User: The target is a histidine phosphatase family protein from Desulfobacteraceae, possibly a single domain of it.

Target sequence: MSCRLILVSHALTQWNIEGRIQGHTDVPLNNEGRTMAQCLAKRLARETIHAVYASDLKRSVQTAKPTAEQKSLEIILDIRLREGRSINQERSDTYPTLPFSREVETETDLYQRMTAALSDIARSHDGQTVLVISHGGSIEVFINHFLEKTREILIRYQGIRMALNRLRYDSGRWQCIRLNEDDFFRK

Starting minibinder: MEELEKAAKEAIKNPTPEALDRLIKAIQEFNVKELGYDKRPSEEAVIFFAKLLRLARKNGIPIYV

Computed backbone of the complex, before any changes:
């Protein structure tokens, strides 16, 4: 059997509106973001979902919460689903003399932890469908690493719409079923 | 797009704190102006931004948005 995974980035925060890089800073959803999270739950209302995962950052948990409540599921937290840690955005005062913080993540680092997390989740839910709320950079790095041979790039807009990315995991291999599904926010 | 591309190329070539600051500011401005909250951004702007961030990451400047 296989696991079907619906991979979605968190909804809108005030830092998204301001164009600021959030990384591991625990910025919550803004009011519009809370409305977007409710819209996600409505979009998924008729779909069978057996588990809900999120990163431990507030914006991810808050995005997952309406769907989890609607499905009577707990949100399972996995720190490996966090956004990639970028250069010096939140710690510029801490490291003014270095080009990069030693705590930043390479693309390889991020891919490795996202792959580990998503594969562990998929193996735990064989024959099931799982919602996973993560972050734009982490999702892009994971999916685009898979698609590199085809030169396709996952394009996701974080400020206006959450896109659904539907994947299948079977016997150690990922398959993209449908990427960048965003039509439920068109109005 | 020209300003963001220039800032990225300069930071890749010579990643001083000043060049990185200019890149981060250019990213913030691009996010607000071209990727905007209220509108579907152009596919071209989104593809350009994704490729530029990926180029920066591959050249040792890890940025995720």
């Amino acid at each position: 059997m296989s696991c079907r995974l619906i991979l979605v980035s968190h909804a809108l925060t005030q830092w998204n509106i301001e164009g600021r890089i959030q990384g591991h800073t625990d910025v919550p959803l803004n009011n519009e973001g809370r409305t977007m999270a409710q819209c996600l739950a409505k979009r998924l209302a008729r779909e069978t979902i057996h588990a809900v995962y999120a990163s431990d950052l507030k914006r991810s948990v808050q995005t997952a919460k309406p769907t989890a409540e609607q499905k009577s599921l707990e949100i399972i937290l996995d720190i490996r689903l966090r956004e990639g840690r970028s250069i010096n955005q939140e710690r510029s005062d801490t490291y003014p003399t270095l080009p990069f913080s030693r705590e930043v993540e390479t693309e390889t680092d991020l891919y490795q932890r996202m792959t580990a997390a998503l594969s562990d989740i998929a193996r735990s839910h064989d024959g099931q469908t799982v919602l996973v709320i993560s972050h734009g950079g982490s999702i892009e790095v994971f999916i685009n690493h898979f698609l590199e041979k085809t030169r396709e790039i996952l394009i996701r807009y974080q400020g206006i719409r959450m896109a659904l990315n539907r994947l299948r995991y079977d016997s150690g291999r990922w398959q993209c079923i449908r990427l960048n599904e965003d039509d439920f926010f068109r109005k | 797009m020209e300003e963001l591309e220039k800032a990225a190329k300069e930071a890749i070539k010579n990643p001083t704190p000043e060049a990185l600051d200019r890149l981060i500011k250019a990213i913030q401005e691009f996010n607000v102006k071209e990727l905007g909250y209220d509108k579907r951004p152009s596919e071209e702007a989104v593809i350009f931004f994704a490729k530029l961030l990926r180029l920066a990451r591959k050249n040792g400047i890890p940025i995720y948005v």

Where is the binding site?

Advisor: It spans the target's Ile17 to Ile21 stretch, the Glu83 to Asn88 loop, Val104 to Leu110, and the helix carrying Gly137 and Val141. The binder meets it with its second and third helices, the loop between them and its C-terminal tail. All structures and binding changes here are computational predictions, not experimental observations.

User: With that design as the parent sequence, what do the binder edits Tyr37Ile and Lys51Asp do?

Advisor: The variant is predicted to bind far worse. Tyr37 normally rests against target Leu12, Ile17 and Glu32, and Lys51 against target Ile153. No reliable pose emerges, so lost packing is only a possible explanation.

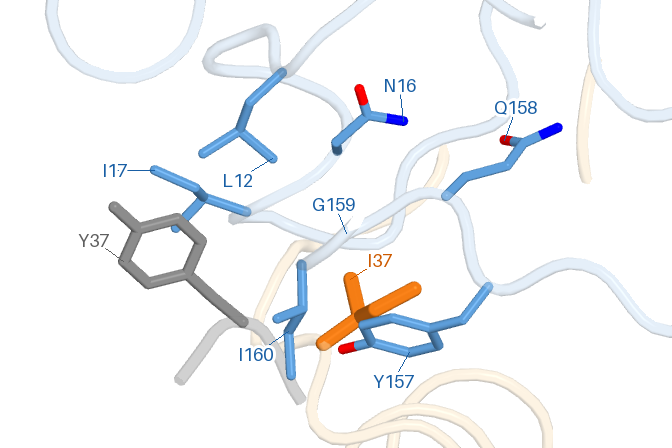
Tyr37Ile overlaid on the parent pose near target Leu12 and Ile17, with the old side chain gray, the new one orange and target residues blue. The close-ups each come from a single predicted structure, whose polar contacts are dashed; the description keeps to bonds found in a majority of the models.

User: What about Leu35Glu with Tyr37Phe?

Advisor: They are predicted to destabilize the complex greatly, leaving its arrangement uncertain. Phenylalanine keeps the ring but drops the hydroxyl, while glutamate puts a charge where Leu35 grazes target Ile160. Either could be costly.

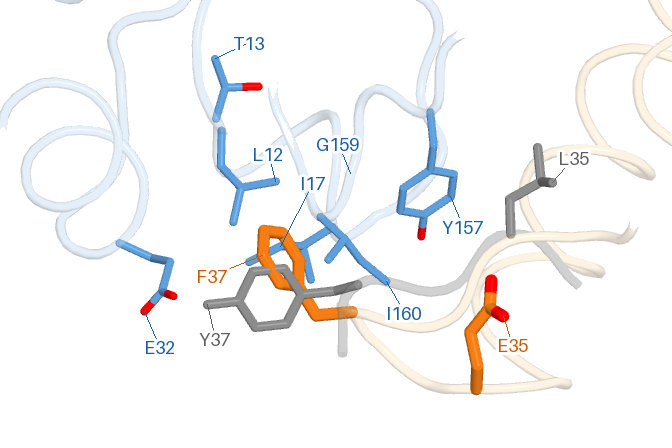
Tyr37Phe and Leu35Glu overlaid on the parent pose near target Leu12, Ile17 and Ile160.

User: And Tyr37Phe with Lys39Met?

Advisor: Predicted binding is much worse, again without a dependable pose. Lys39 only brushes target Ile160. The recurring Tyr37Phe suggests the hydroxyl matters, but that edit is never tested alone.

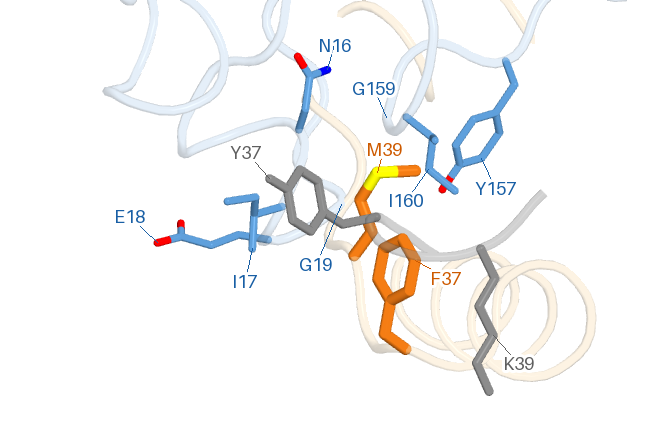
Tyr37Phe and Lys39Met overlaid on the parent pose near target Ile17 and Ile160.

User: How do Lys39Glu and Gly60Leu fare?

Advisor: This variant is predicted to bind far worse and has no trustworthy placement. Gly60 makes no lasting target contact and Lys39 very little, so contacts don't explain it. Glycine may permit a bend in the tail that leucine resists.

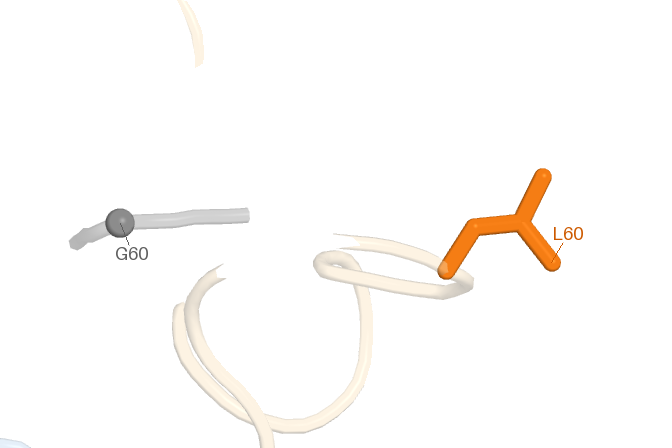
Gly60Leu overlaid on the parent pose, with no target residue close enough to draw.

User: What happens with Gln28Asp and Tyr64Leu?

Advisor: The complex is predicted to be strongly destabilized, with no clear pose. Gln28 hydrogen-bonds to the backbone of target Glu18. Tyr64 nestles among target Glu83 to Arg85, Leu110, Gly137 and Val141, and hydrogen-bonds to the backbone of Glu105 to Glu107. Aspartate may be too short, and leucine has neither ring nor hydroxyl.

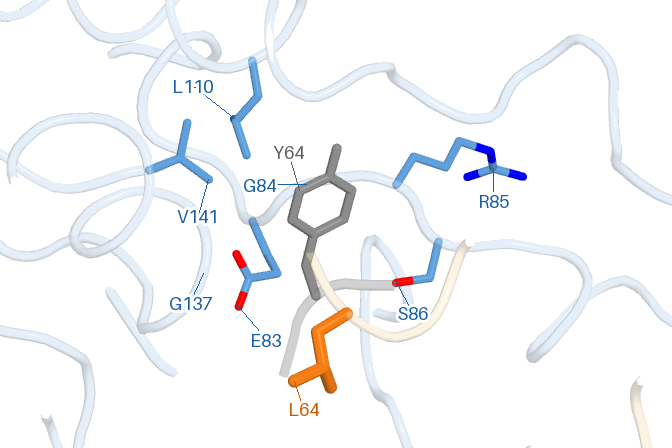
Tyr64Leu overlaid on the parent pose among target Glu83, Arg85, Leu110 and Val141.

User: What of Ile24Gln with Ile63Asn?

Advisor: They are predicted to make binding far worse, and no convincing pose forms. Ile63 leans on target Ile87, while Ile24 skims Ile87 and Asn88. Polar amides probably suit that greasy side chain poorly.

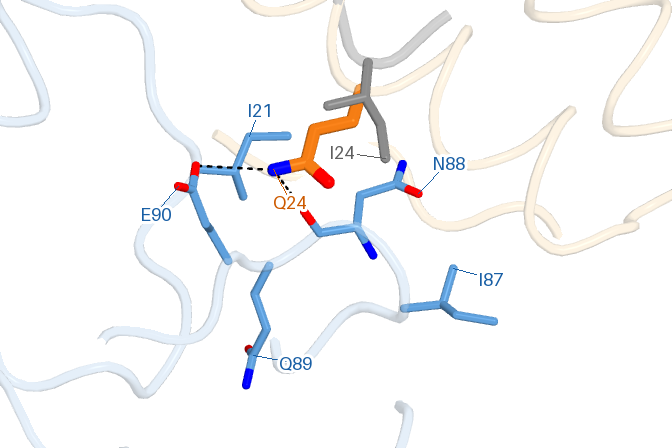
Ile24Gln near target Ile21, Ile87 and Asn88.

User: Suppose Tyr37Phe and Tyr64Leu are combined?

Advisor: A large destabilization is predicted, with the placement unresolved. Both positions lose their hydroxyls, and position 64 also loses the ring that lies against target Leu110 and Val141. Their separate costs are unknown.

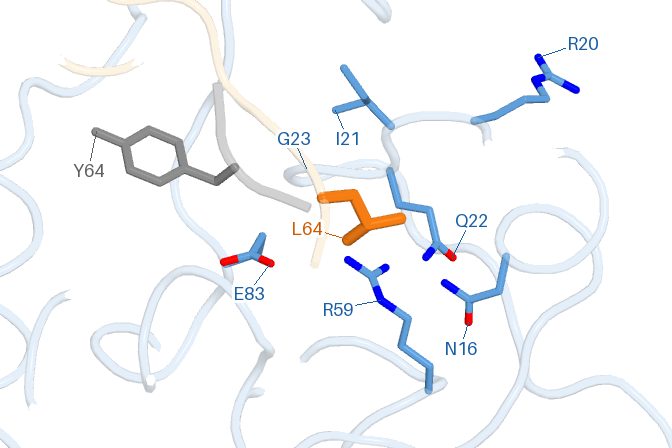
Tyr64Leu overlaid on the parent pose, with target Arg20, Ile21 and Glu83.

User: And Leu20Lys with Ile61Thr?

Advisor: The variant is predicted to bind much worse and finds no reliable pose. Leu20 sits against target Ile87, which Ile61 touches lightly. Added charge and polarity may spoil this hydrophobic patch.

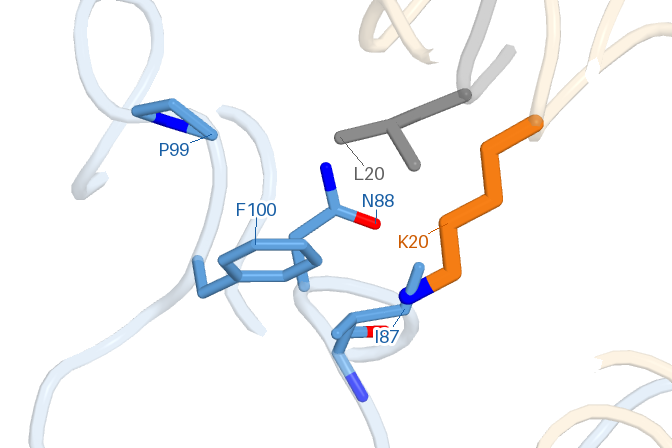
Leu20Lys overlaid on the parent pose near target Ile87 and Asn88.

User: What do Asp21Glu and Val32Ile do?

Advisor: They are predicted to stabilize the complex greatly, and this variant becomes the parent sequence. Asp21 has no steady target contact, whereas the longer Glu21 just reaches target Asn88. Ile32 lies against target Glu18, as valine does, but with an extra carbon. Elsewhere, binder Glu43 gains packing with target Ile155 and binder Tyr64 with Ser86, while binder Leu20 loosens from Ile87. A subtly better fit is plausible, though neither edit can be credited alone.

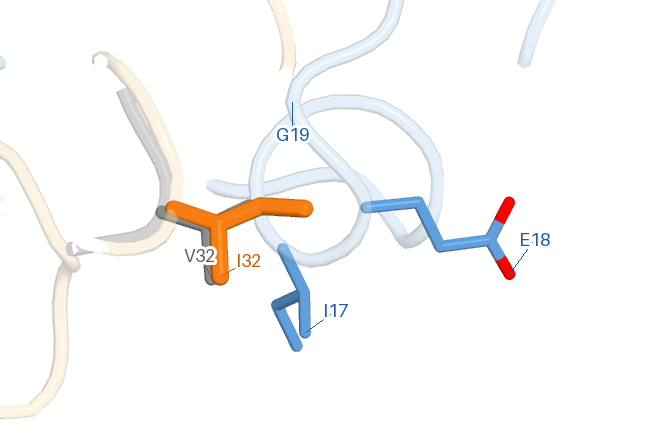
Val32Ile beside target Ile17, Glu18 and Gly19.

User: From that parent sequence, how do Pro62Met and Val65Leu fare?

Advisor: Binding is predicted to be far worse, with no dependable pose. Pro62 and Val65 form backbone-to-backbone hydrogen bonds with target Ile87 and Gly137, respectively. Pro62 also contacts target Val104 and Glu105, and Val65 contacts Ile21. Losing proline's rigidity or adding bulk may misalign the tail.

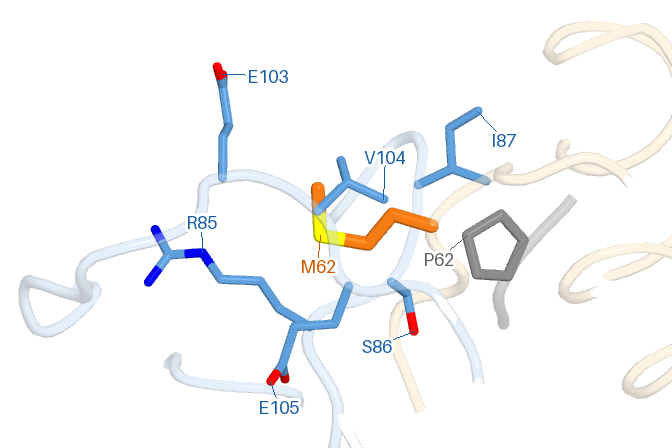
Pro62Met overlaid on the parent pose near target Ile87, Val104 and Glu105.

User: What about Ile63His and Tyr64Thr?

Advisor: The pair is predicted to destabilize the complex severely, leaving the pose undefined. Ile63 grazes target Ile21, Ser86 and Ile87, and histidine is more polar. Threonine keeps a hydroxyl but is probably too short to reach the target backbone at Glu105 to Glu107.

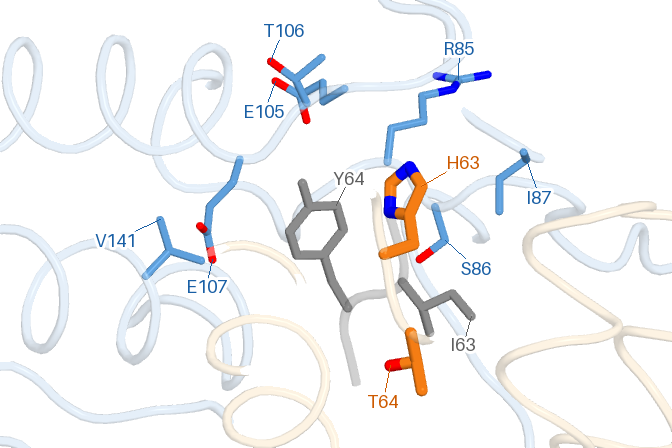
Tyr64Thr and Ile63His overlaid on the parent pose near target Ile87, Glu105 and Glu107.

User: And Ala50Ile with Tyr64Trp?

Advisor: This variant is predicted to bind far worse, without a credible pose. Ala50 lightly touches target Glu140 and Leu154. Both edits add bulk, and tryptophan may fit the tyrosine pocket poorly while lacking its hydroxyl.

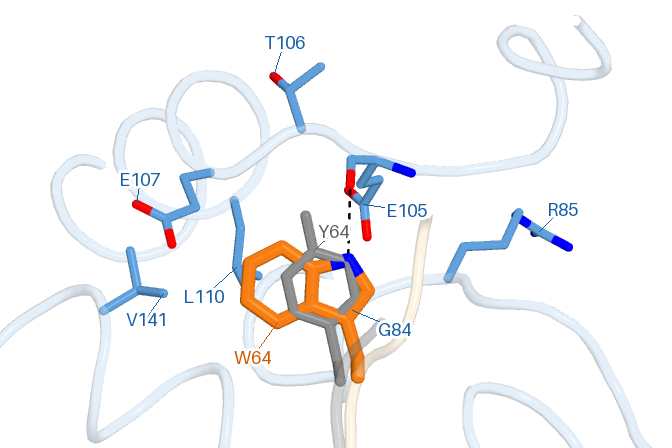
Tyr64Trp among target Arg85, Glu107, Leu110 and Val141.

User: What follows from Glu21Ala and Ala50Gly?

Advisor: Much worse binding is predicted, although a pose remains. Ala21 loses the light contact with target Asn88, and Gly50 still brushes Glu140 but not Leu154. Binder Val46 comes off target Ile155, while binder Ile24 gains packing with Ile87. These small shifts hardly explain the drop, though glycine may also weaken the third helix.

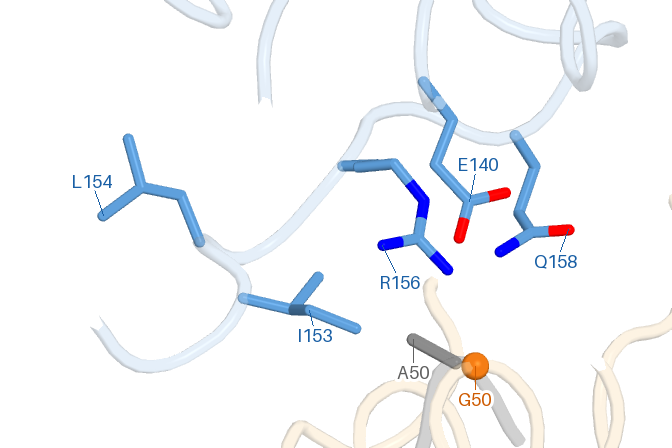
Ala50Gly near target Glu140, Ile153 and Leu154.

User: How about Leu20Lys with Tyr64Trp?

Advisor: They are predicted to destabilize the complex greatly, and its geometry is uncertain. Leu20 now only skims target Ile87 and Asn88, so disturbing the extensive Tyr64 contacts seems the likelier cause, though Leu20Lys also appears in an earlier poor variant.

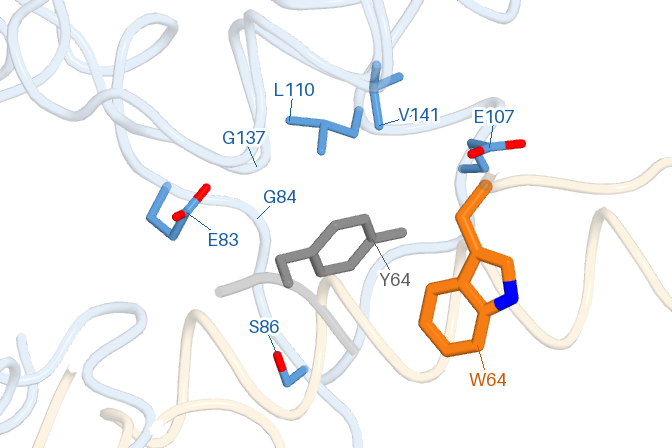
Tyr64Trp overlaid on the parent pose near target Glu83, Leu110 and Val141.

User: What do Glu43Lys and Arg57Lys do?

Advisor: The variant is predicted to bind far worse and has no reliable placement. Arg57 forms salt bridges with target Glu107 and Glu140, which lysine may be unable to span despite its charge. Glu43Lys also reverses a charge beside target Ile155.

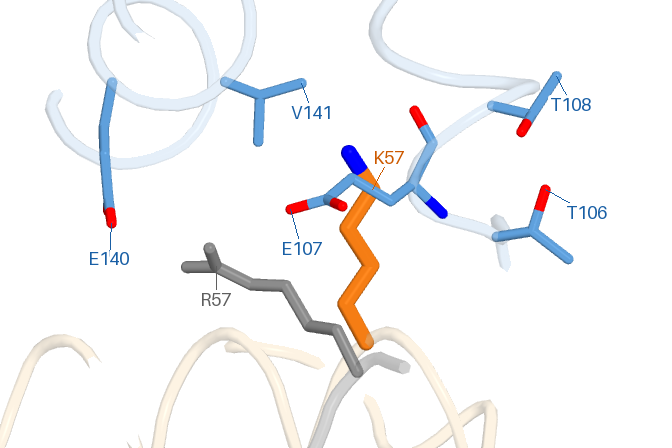
Arg57Lys overlaid on the parent pose near target Glu107 and Glu140.

User: And Lys51Arg with Arg57Lys?

Advisor: Strong destabilization is predicted, again with no clear pose. Lys51 lies near the like-charged target Arg151, and arginine would keep that repulsion. The repeated Arg57Lys hints that the broad guanidinium group matters at position 57, without isolating it.

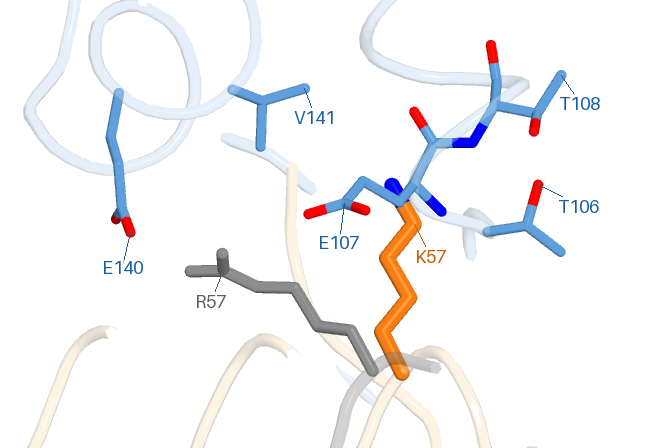
Arg57Lys overlaid on the parent pose beside target Thr106, Glu107 and Glu140.

User: What about Asn31Arg and Ala56Leu?

Advisor: This variant is predicted to bind better and becomes the parent sequence. Asn31 contacts target Gly19 and hydrogen-bonds to its backbone. The longer Arg31 keeps both interactions and also bonds to the backbone of target Arg20. Position 56 has no steady target contact before or after, and binder Glu43 and Val46 lose their packing with target Ile155. The added hydrogen bond is a plausible cause, but leucine could help indirectly.

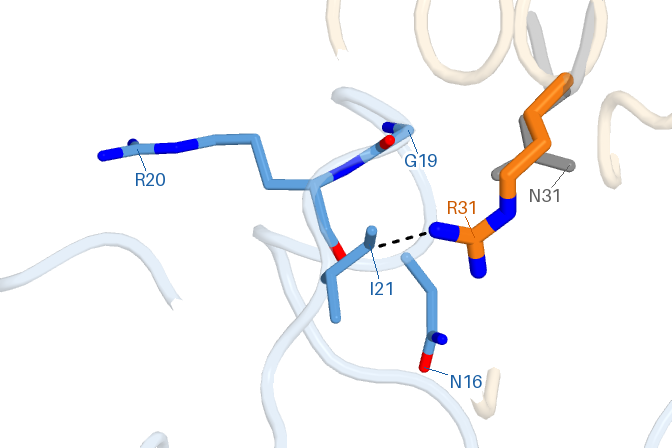
Asn31Arg near target Asn16, Gly19, Arg20 and Ile21.

User: Which design is best overall?

Advisor: That last variant, carrying Asp21Glu, Asn31Arg, Val32Ile and Ala56Leu. It is predicted to bind far better than the start, with a confidently modelled interface.

Its sequence: MEELEKAAKEAIKNPTPEALERLIKAIQEFRIKELGYDKRPSEEAVIFFAKLLRLLRKNGIPIYV

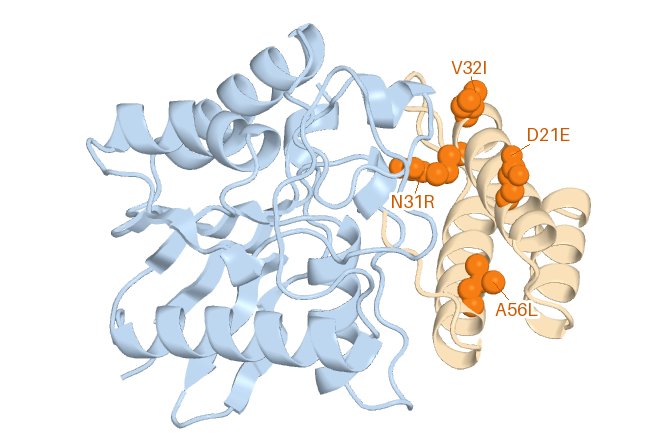
The final complex, with the target pale blue, the binder pale orange and side chains that differ from the start as orange spheres.

User: So what does this target want from a binder?

Advisor: The predictions favor a tail anchored by Tyr64, its ring against target Leu110 and Val141 and its hydroxyl reaching the backbone of Glu105 to Glu107. Binder Pro62 and Val65 hold the flanking backbone bonds, and Arg57 bridges target Glu107 and Glu140. Along the second helix, they favor long hydrogen-bond donors, Gln28 and Arg31, facing the target backbone at Glu18 to Arg20, with Ile32 packed against Glu18. Binder Tyr37 covers target Leu12 and Ile17, and Arg40 pairs with target Asp182.

They disfavor replacing either tyrosine, swapping Arg57 for lysine, reshaping the tail, or putting polar side chains at binder positions 20, 24, 61 and 63, near target Ile87. Because every variant carries paired edits, each single-position preference remains an inference.